The target is 50S ribosomal protein L35Ae from Conexivisphaera calida: MGPSMRAIIVGYRRGPGKIYQDVALVRVLSWDRSTDLRGWNVVAVDAKGNRYEGIVIRRHGNGDVVRVRFKPNLPGQMIGHPVDMQPGPNMKAN

The starting design is a 67-residue minibinder: PPPGESAEESADRNYALYRDVAEQYLAEHGDDPRFRVLIDRAFALIEQRDANEVAATFDQIGDLEDQ

Folding the sequences together gives this model.
């Protein structure tokens, strides 16, 4: 079993007067910050079995939150949903 | 990952996702030379399957967006 992290979708990225619906904010549970999560794969599956995959772009703020671009975009009802995170298949250890 | 998916199939799907993200950045920022240099680099690194450097390049694009 490879490394994995649990996380929760907490919202969308926001700017002045807009919501970036393609950029989710994901809070990583039990993250000690020693692991570089950039480029990791994120998987969300809804109650109907629809699969959404995303890529971690970068940290959001100074806490446990990362920006994830999902394809397709997450619907708003996924806020609060747990997700699984794993390194990409060819990522080298750092 | 879908049941029965090989490691090669998983890698192919992951790099297609990196390409989708790079194409999204191209659509959003492709007319700005500061972004275009980074986006072109990301496409090249995706073709080389250098996931760590793709991730670093996407981080740099995100940083530029925040400026």
């Amino acid at each position: 079993m490879g490394p994995s992290m649990r996380a929760i979708i907490v919202g969308y990225r926001r700017g002045p007067g807009k919501i970036y619906q393609d950029v989710a904010l994901v809070r990583v549970l039990s993250w000690d910050r020693s692991t570089d999560l950039r480029g990791w794969n994120v998987v969300a599956v809804d109650a109907k079995g629809n699969r959404y995959e995303g890529i971690v772009i970068r940290r959001h703020g100074n806490g446990d939150v990362v920006r994830v671009r999902f394809k397709p975009n997450l619907p708003g009802q996924m806020i609060g949903h747990p997700v699984d995170m794993q390194p990409g298949p060819n990522m080298k250890a750092n | 990952p879908p049941p029965g998916e090989s490691a090669e199939e998983s890698a192919d799907r992951n790099y297609a996702l990196y390409r989708d993200v790079a194409e999204q950045y191209l659509a959003e920022h492709g007319d700005d030379p500061r972004f275009r240099v980074l986006i072109d680099r990301a496409f090249a690194l995706i073709e080389q399957r250098d996931a760590n450097e793709v991730a670093a390049t996407f981080d740099q694009i995100g940083d530029l967006e925040d400026q």

The binder's first and third helices lie across the target's strands and neighboring loops. The site is rich in positive charge, including target Arg13, Arg38, Arg58, Arg67, Arg69 and Lys71, with nonpolar surface at target Ile55, Ile57, Pro89 and Met91. Every structure and effect on binding here is a computational prediction, with nothing measured.

Each design is compared with the parent sequence, the best one so far. Changes are always in the binder, and residues are the binder's unless marked as the target's.

## Design 1: Arg13Ala, Gln24Tyr, Asp59Glu

What is the net effect of Arg13Ala, Gln24Tyr and Asp59Glu on binding?

Result: A large predicted loss. In the parent sequence, Arg13 pairs with target Glu53, Gln24 hydrogen-bonds to target Asp22 and Arg69, and Asp59 pairs with target Arg38 and Arg58. The variant cannot be placed reliably, and no single change can be blamed.

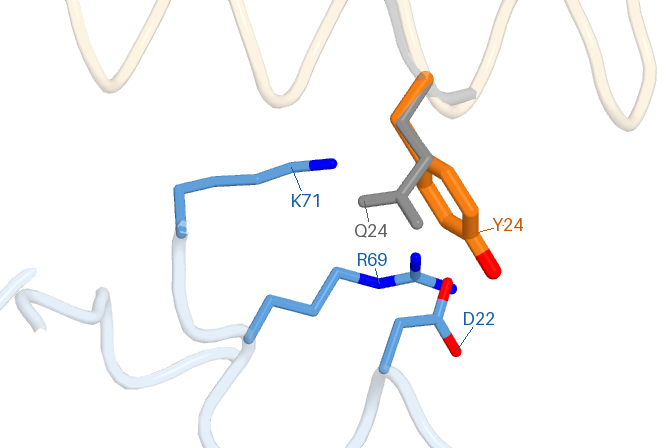
Gln24Tyr overlaid on the parent's pose near target Asp22, Arg69 and Lys71, with the old side chain gray, the new one orange and target residues blue. These views use one predicted model apiece and draw its polar contacts as dashes; the description keeps to bonds found in a majority of the models.

## Design 2: Asp66Lys

True or false: the Asp66Lys variant and the parent sequence bind about equally?

Result: False; predicted binding is far worse. Asp66, on helix 3, forms salt bridges with target Arg13, Arg58 and Arg67. Lysine instead puts a positive charge beside target Arg58, and the binder shifts, probably because attraction has become repulsion.

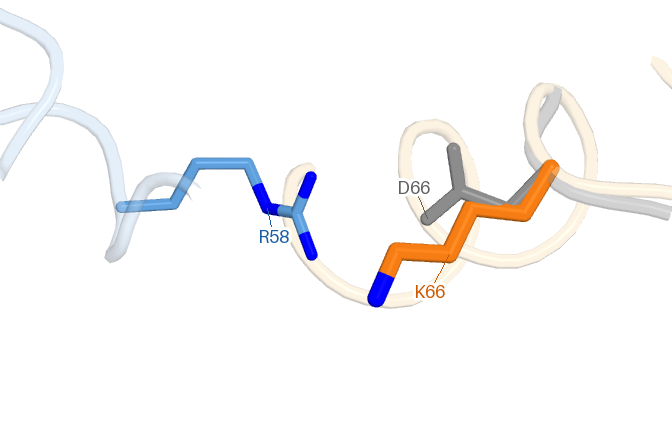
Asp66Lys near target Arg58, with the parent overlaid on the new pose.

## Design 3: Tyr15Phe, Phe58Arg, Glu65Thr

Do Tyr15Phe, Phe58Arg and Glu65Thr together raise affinity?

Result: No, predicted affinity drops sharply. Tyr15 only grazes the target, but Phe58 rests on target Ile57 and Glu65 pairs with target Arg13 and Arg69. No dependable pose emerges. Losing a nonpolar contact and making the binder more positive could both contribute.

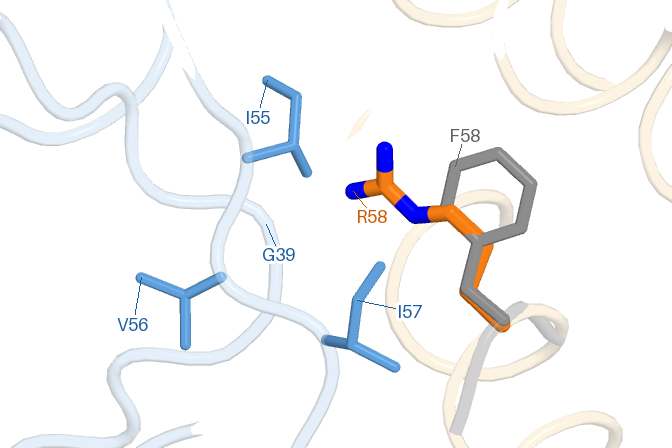
Phe58Arg overlaid on the parent's pose near target Ile55 and Ile57.

## Design 4: Asp66Pro

What does Asp66Pro do to binding overall?

Result: A predicted loss. The aspartate's salt bridges give way to a backbone hydrogen bond with target Arg13, and Glu65 loses its pairing with target Arg69. Even without adding a positive charge, removing this acid appears costly.

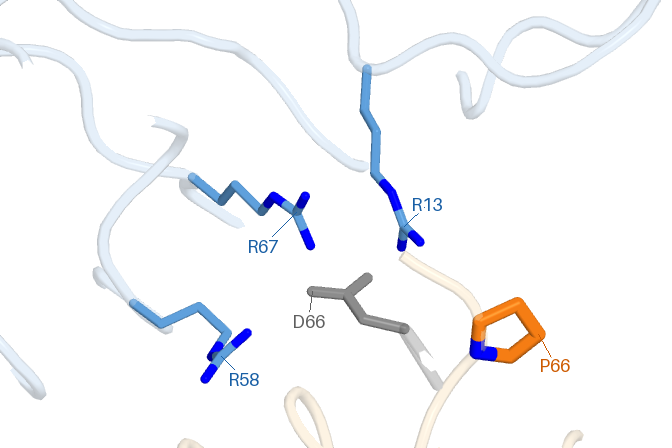
Asp66Pro near target Arg13, Arg58 and Arg67.

## Design 5: Ala55Arg

The claim is that Ala55Arg leaves binding about the same. Does it hold?

Result: No; modelled binding is much worse. Ala55, on helix 3, sits against target Arg38. Arginine also reaches target Gly39 and Met91, but Tyr18 loses its hydrogen bond to the target Gly39 backbone and Leu17 loses some packing. The added bulk seems to unsettle helix 1.

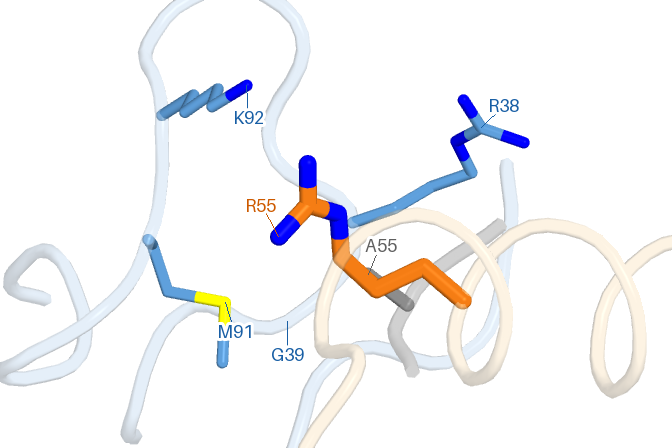
Ala55Arg near target Arg38, Gly39 and Met91.

## Design 6: Tyr25Trp

Is Tyr25Trp a gain-of-affinity substitution?

Result: No, it reduces predicted affinity. Tyr25, on helix 1, lies against target Arg69 and hydrogen-bonds to it. Tryptophan drops that bond and reaches target Ile57, while Phe58 loses its own contact there. The larger ring may crowd out its neighbor.

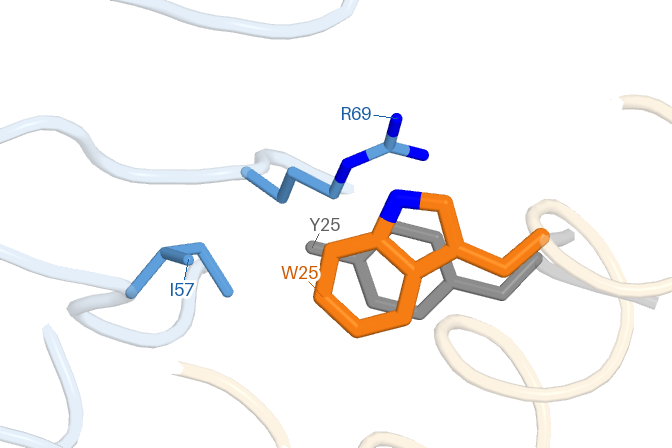
Tyr25Trp near target Ile57 and Arg69.

## Design 7: Asp59Lys

What is the net effect of Asp59Lys?

Result: A large loss in predicted binding. Asp59 pairs with target Arg38 and Arg58, so lysine would face its own charge. Repulsion is a reasonable guess, though the variant has no trustworthy pose to inspect.

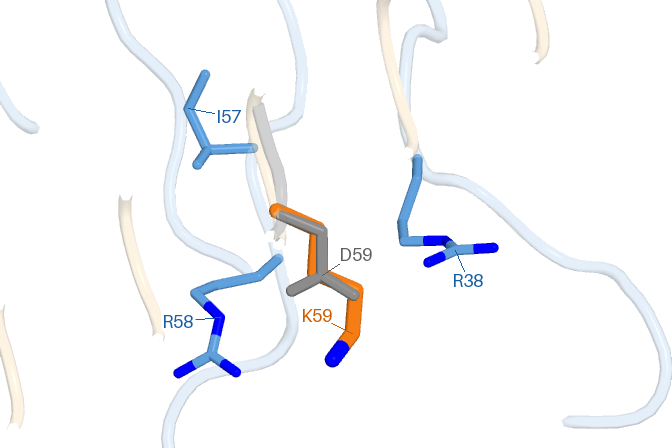
Asp59Lys overlaid on the parent's pose near target Arg38, Ile57 and Arg58.

## Design 8: Gln24Ile

True or false: Gln24Ile binds about as well as the parent sequence?

Result: False; it is predicted to bind far worse. The glutamine amide hydrogen-bonds to target Asp22 and Arg69. Isoleucine, shorter and nonpolar, hardly reaches them, and Tyr25 and Glu65 also lose their bonds to target Arg69. This spot appears to need a polar group.

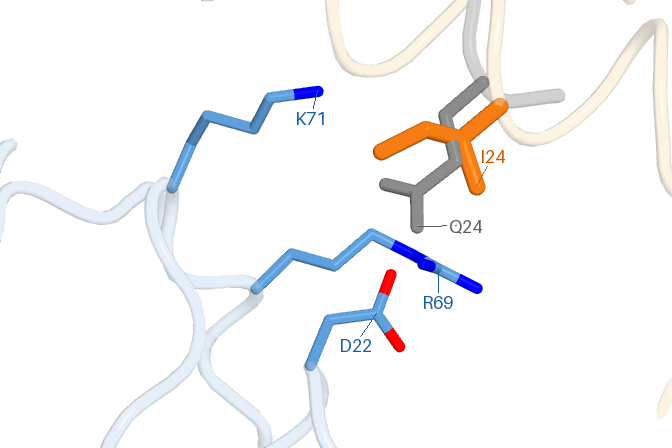
Gln24Ile near target Asp22, Arg69 and Lys71.

## Design 9: Arg13Gln, Val21Tyr, Gln24Tyr

Does combining Arg13Gln, Val21Tyr and Gln24Tyr improve affinity?

Result: No, computed affinity falls steeply. Arg13 gives up the charge that pairs with target Glu53, and large rings replace Val21 and Gln24, both of which contact target Arg69. Crowding is plausible, but the pose is uncertain and the effects cannot be separated.

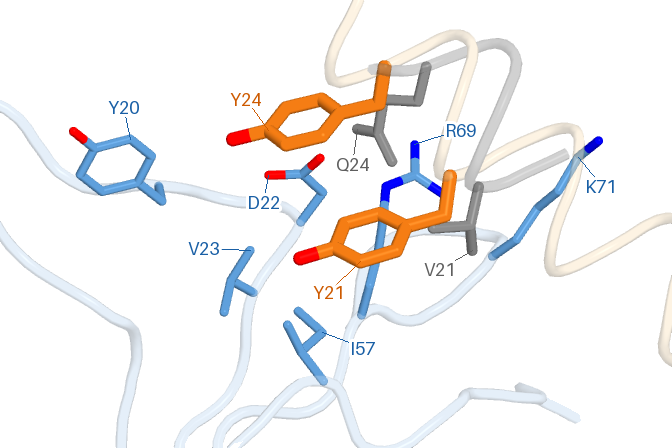
Val21Tyr and Gln24Tyr near target Asp22, Ile57, Arg69 and Lys71.

## Design 10: Arg49Lys

How does Arg49Lys affect binding overall?

Result: No net effect is predicted. Arg49 sits in a loop and only brushes target Asn90. Lysine keeps the charge and makes no lasting contact, and Ala51 slips off target Met91 at no apparent cost.

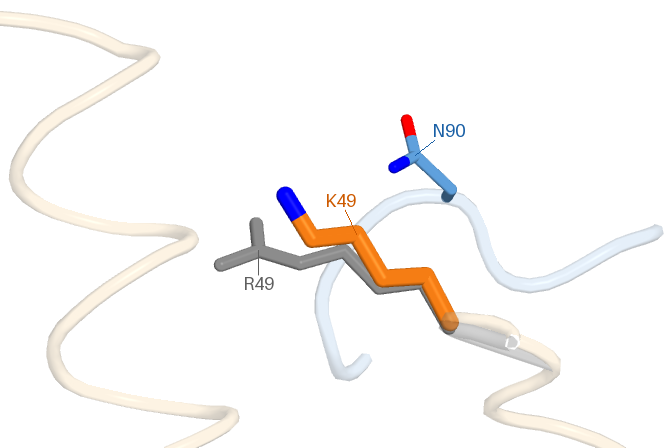
Arg49Lys near target Asn90.

## Design 11: Tyr25Lys

The claim is that Tyr25Lys and the parent sequence bind about equally. True or false?

Result: True, as predicted binding goes. Lysine gives up tyrosine's contacts with target Arg69 and lands near the like-charged target Arg13. The binder shifts, bringing Asn14 onto target Ile55 and Tyr18 onto target Ile57, which may offset the losses.

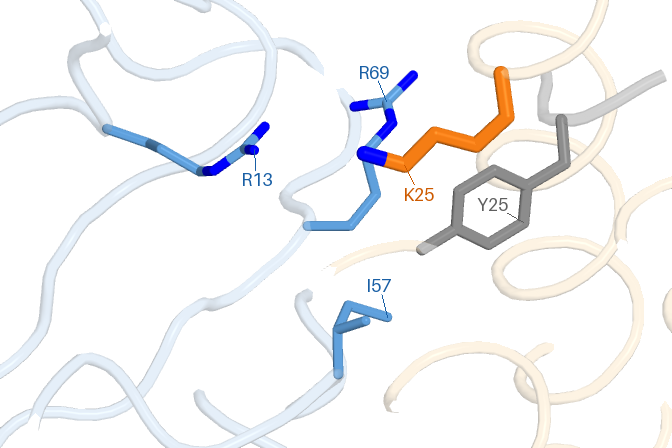
Tyr25Lys near target Arg13, Ile57 and Arg69.

## Design 12: Tyr25Phe

Is Tyr25Phe a gain-of-affinity substitution?

Result: Yes, predicted affinity improves. Without the hydroxyl, the ring loses its hydrogen bond to target Arg69 but packs against both that residue and target Ile57. Unlike tryptophan, it leaves Phe58 on target Ile57, suggesting that a nonpolar ring of this size fits best. This variant becomes the parent sequence.

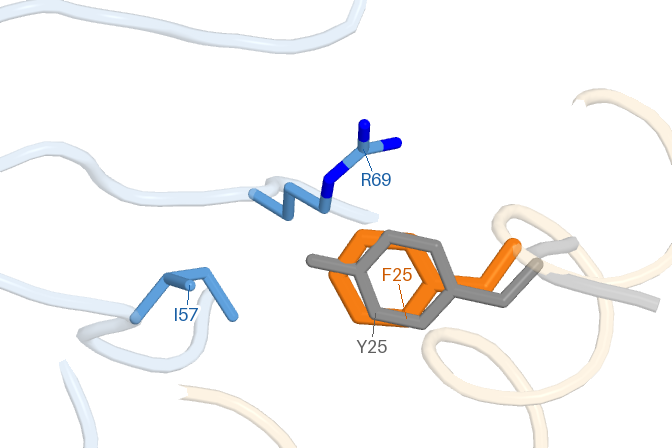
Tyr25Phe near target Ile57 and Arg69.

## Design 13: Asn14Met, Asp59Gly, Gly62Ala

What is the net effect of Asn14Met, Asp59Gly and Gly62Ala?

Result: A predicted gain in binding. Met14 trades asparagine's hydrogen bond with target Asn41 for packing, and stays against target Pro89. Ala62 rests on target Arg58, which glycine scarcely reached. Gly59 abandons the salt bridges to target Arg38 and Arg58, so these are dispensable here, and the earlier trouble with Lys59 may lie in its charge or bulk. No one change can take the credit, and all three enter the parent sequence.

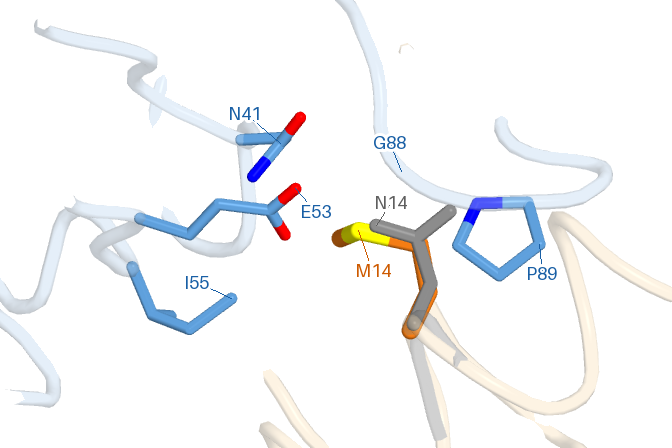
Asn14Met near target Asn41, Ile55 and Pro89.

## Design 14: Pro2Val

True or false: Pro2Val binds about as well as the parent sequence?

Result: True; the predictions are about equal. Proline and valine alike only skim target Arg51 from the binder's N-terminal loop, which probably contributes little. The parent sequence keeps Pro2.

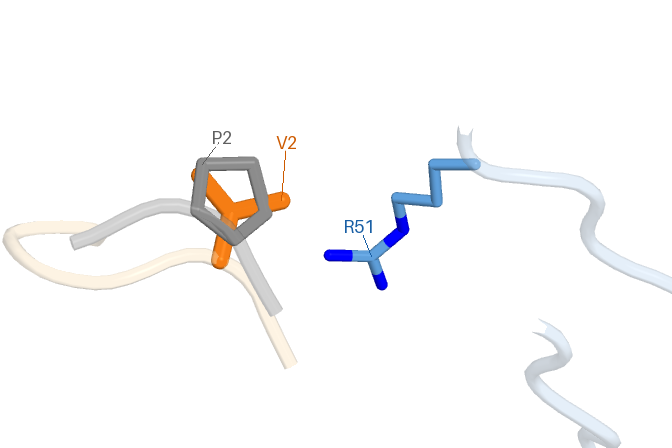
Pro2Val near target Arg51.

## Design 15: Ala55Leu

Does Ala55Leu increase affinity?

Result: No, it greatly reduces predicted affinity. Leucine contacts target Gly39 and Met91 in place of target Arg38. As with arginine, Tyr18 loses its bond to the target Gly39 backbone and Leu17 leaves target Lys71. Since leucine is uncharged, size is the likely shared problem.

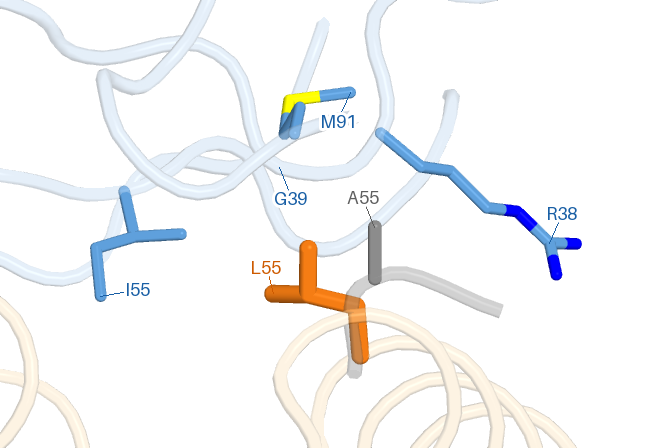
Ala55Leu near target Arg38, Gly39 and Met91.

## Design 16: Arg13Pro, Glu28Asp, Ala51Ser

Taken together, what do Arg13Pro, Glu28Asp and Ala51Ser do to binding?

Result: A large predicted loss. Pro13 loses the salt bridge to target Glu53 and may distort helix 1. Asp28 keeps the pairing with target Arg69, while Ser51 leaves target Met91 and hydrogen-bonds to the target Pro89 backbone. Proline is a natural suspect, but it is not tested alone.

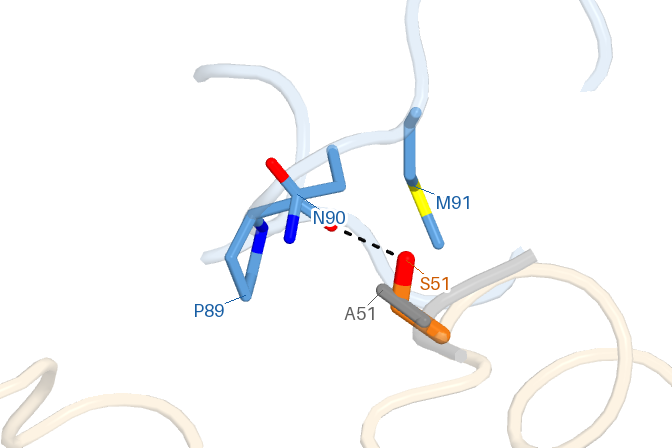
Ala51Ser near target Pro89, Asn90 and Met91.

## Design 17: Asp66Tyr

The claim is that Asp66Tyr makes little difference to binding. True or false?

Result: False; expected binding is far worse. A neutral ring cannot replace the salt bridges to target Arg13, Arg58 and Arg67, and no reliable pose is found. Together with lysine and proline, this points to a need for the negative charge.

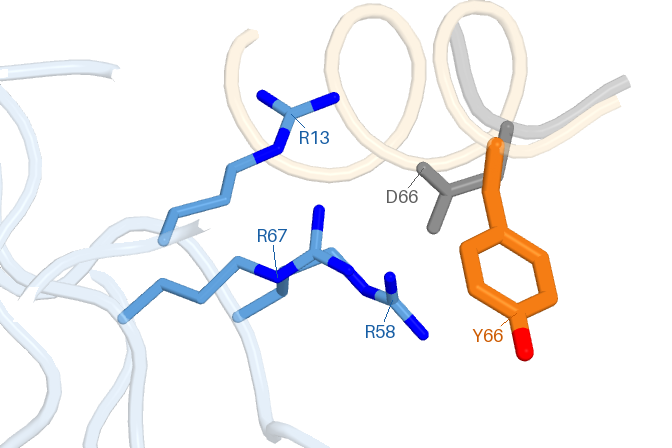
Asp66Tyr near target Arg13, Arg58 and Arg67.

## What this target wants

The best is design 13, which carries Asn14Met, Tyr25Phe, Asp59Gly and Gly62Ala. It has a confidently modelled interface and is predicted to bind far better than the start: PPPGESAEESADRMYALYRDVAEQFLAEHGDDPRFRVLIDRAFALIEQRDANEVAATFGQIADLEDQ

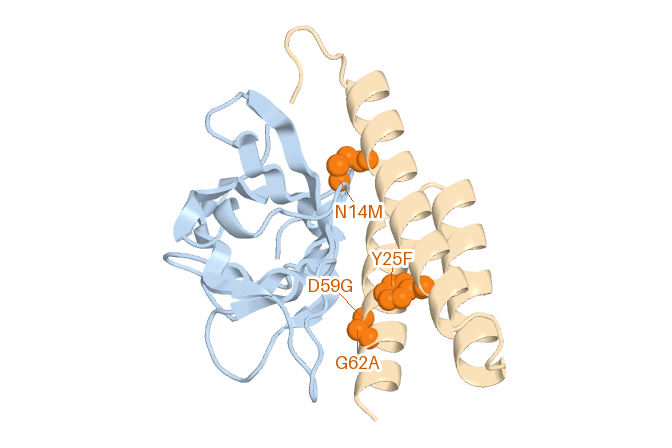
The final complex, with the target pale blue, the binder pale orange and side chains that differ from the start as orange spheres.

The predictions favor a nonpolar center, with Leu17, Tyr18, Val21, Phe25 and Phe58 covering target Ile55 and Ile57. At position 25, phenylalanine does better than tyrosine, tryptophan or lysine. Met14 and Ala62 add packing, though their support comes only as a group with Gly59.

Around that center, the predictions favor acids facing the target's arginines. The evidence is strongest for Asp66, with Glu28, Asp63 and Glu65 making further salt bridges. Position 24 suits glutamine, which hydrogen-bonds to target Asp22, Arg69 and Lys71. Binder Arg13 pairs with target Glu53 and seems worth keeping, although it is only ever changed alongside other residues.

Loop positions 2 and 49 tolerate the swaps tried. The predictions argue against bulk at position 55, where alanine fits, against isoleucine at 24, and against lysine at 59 or 66.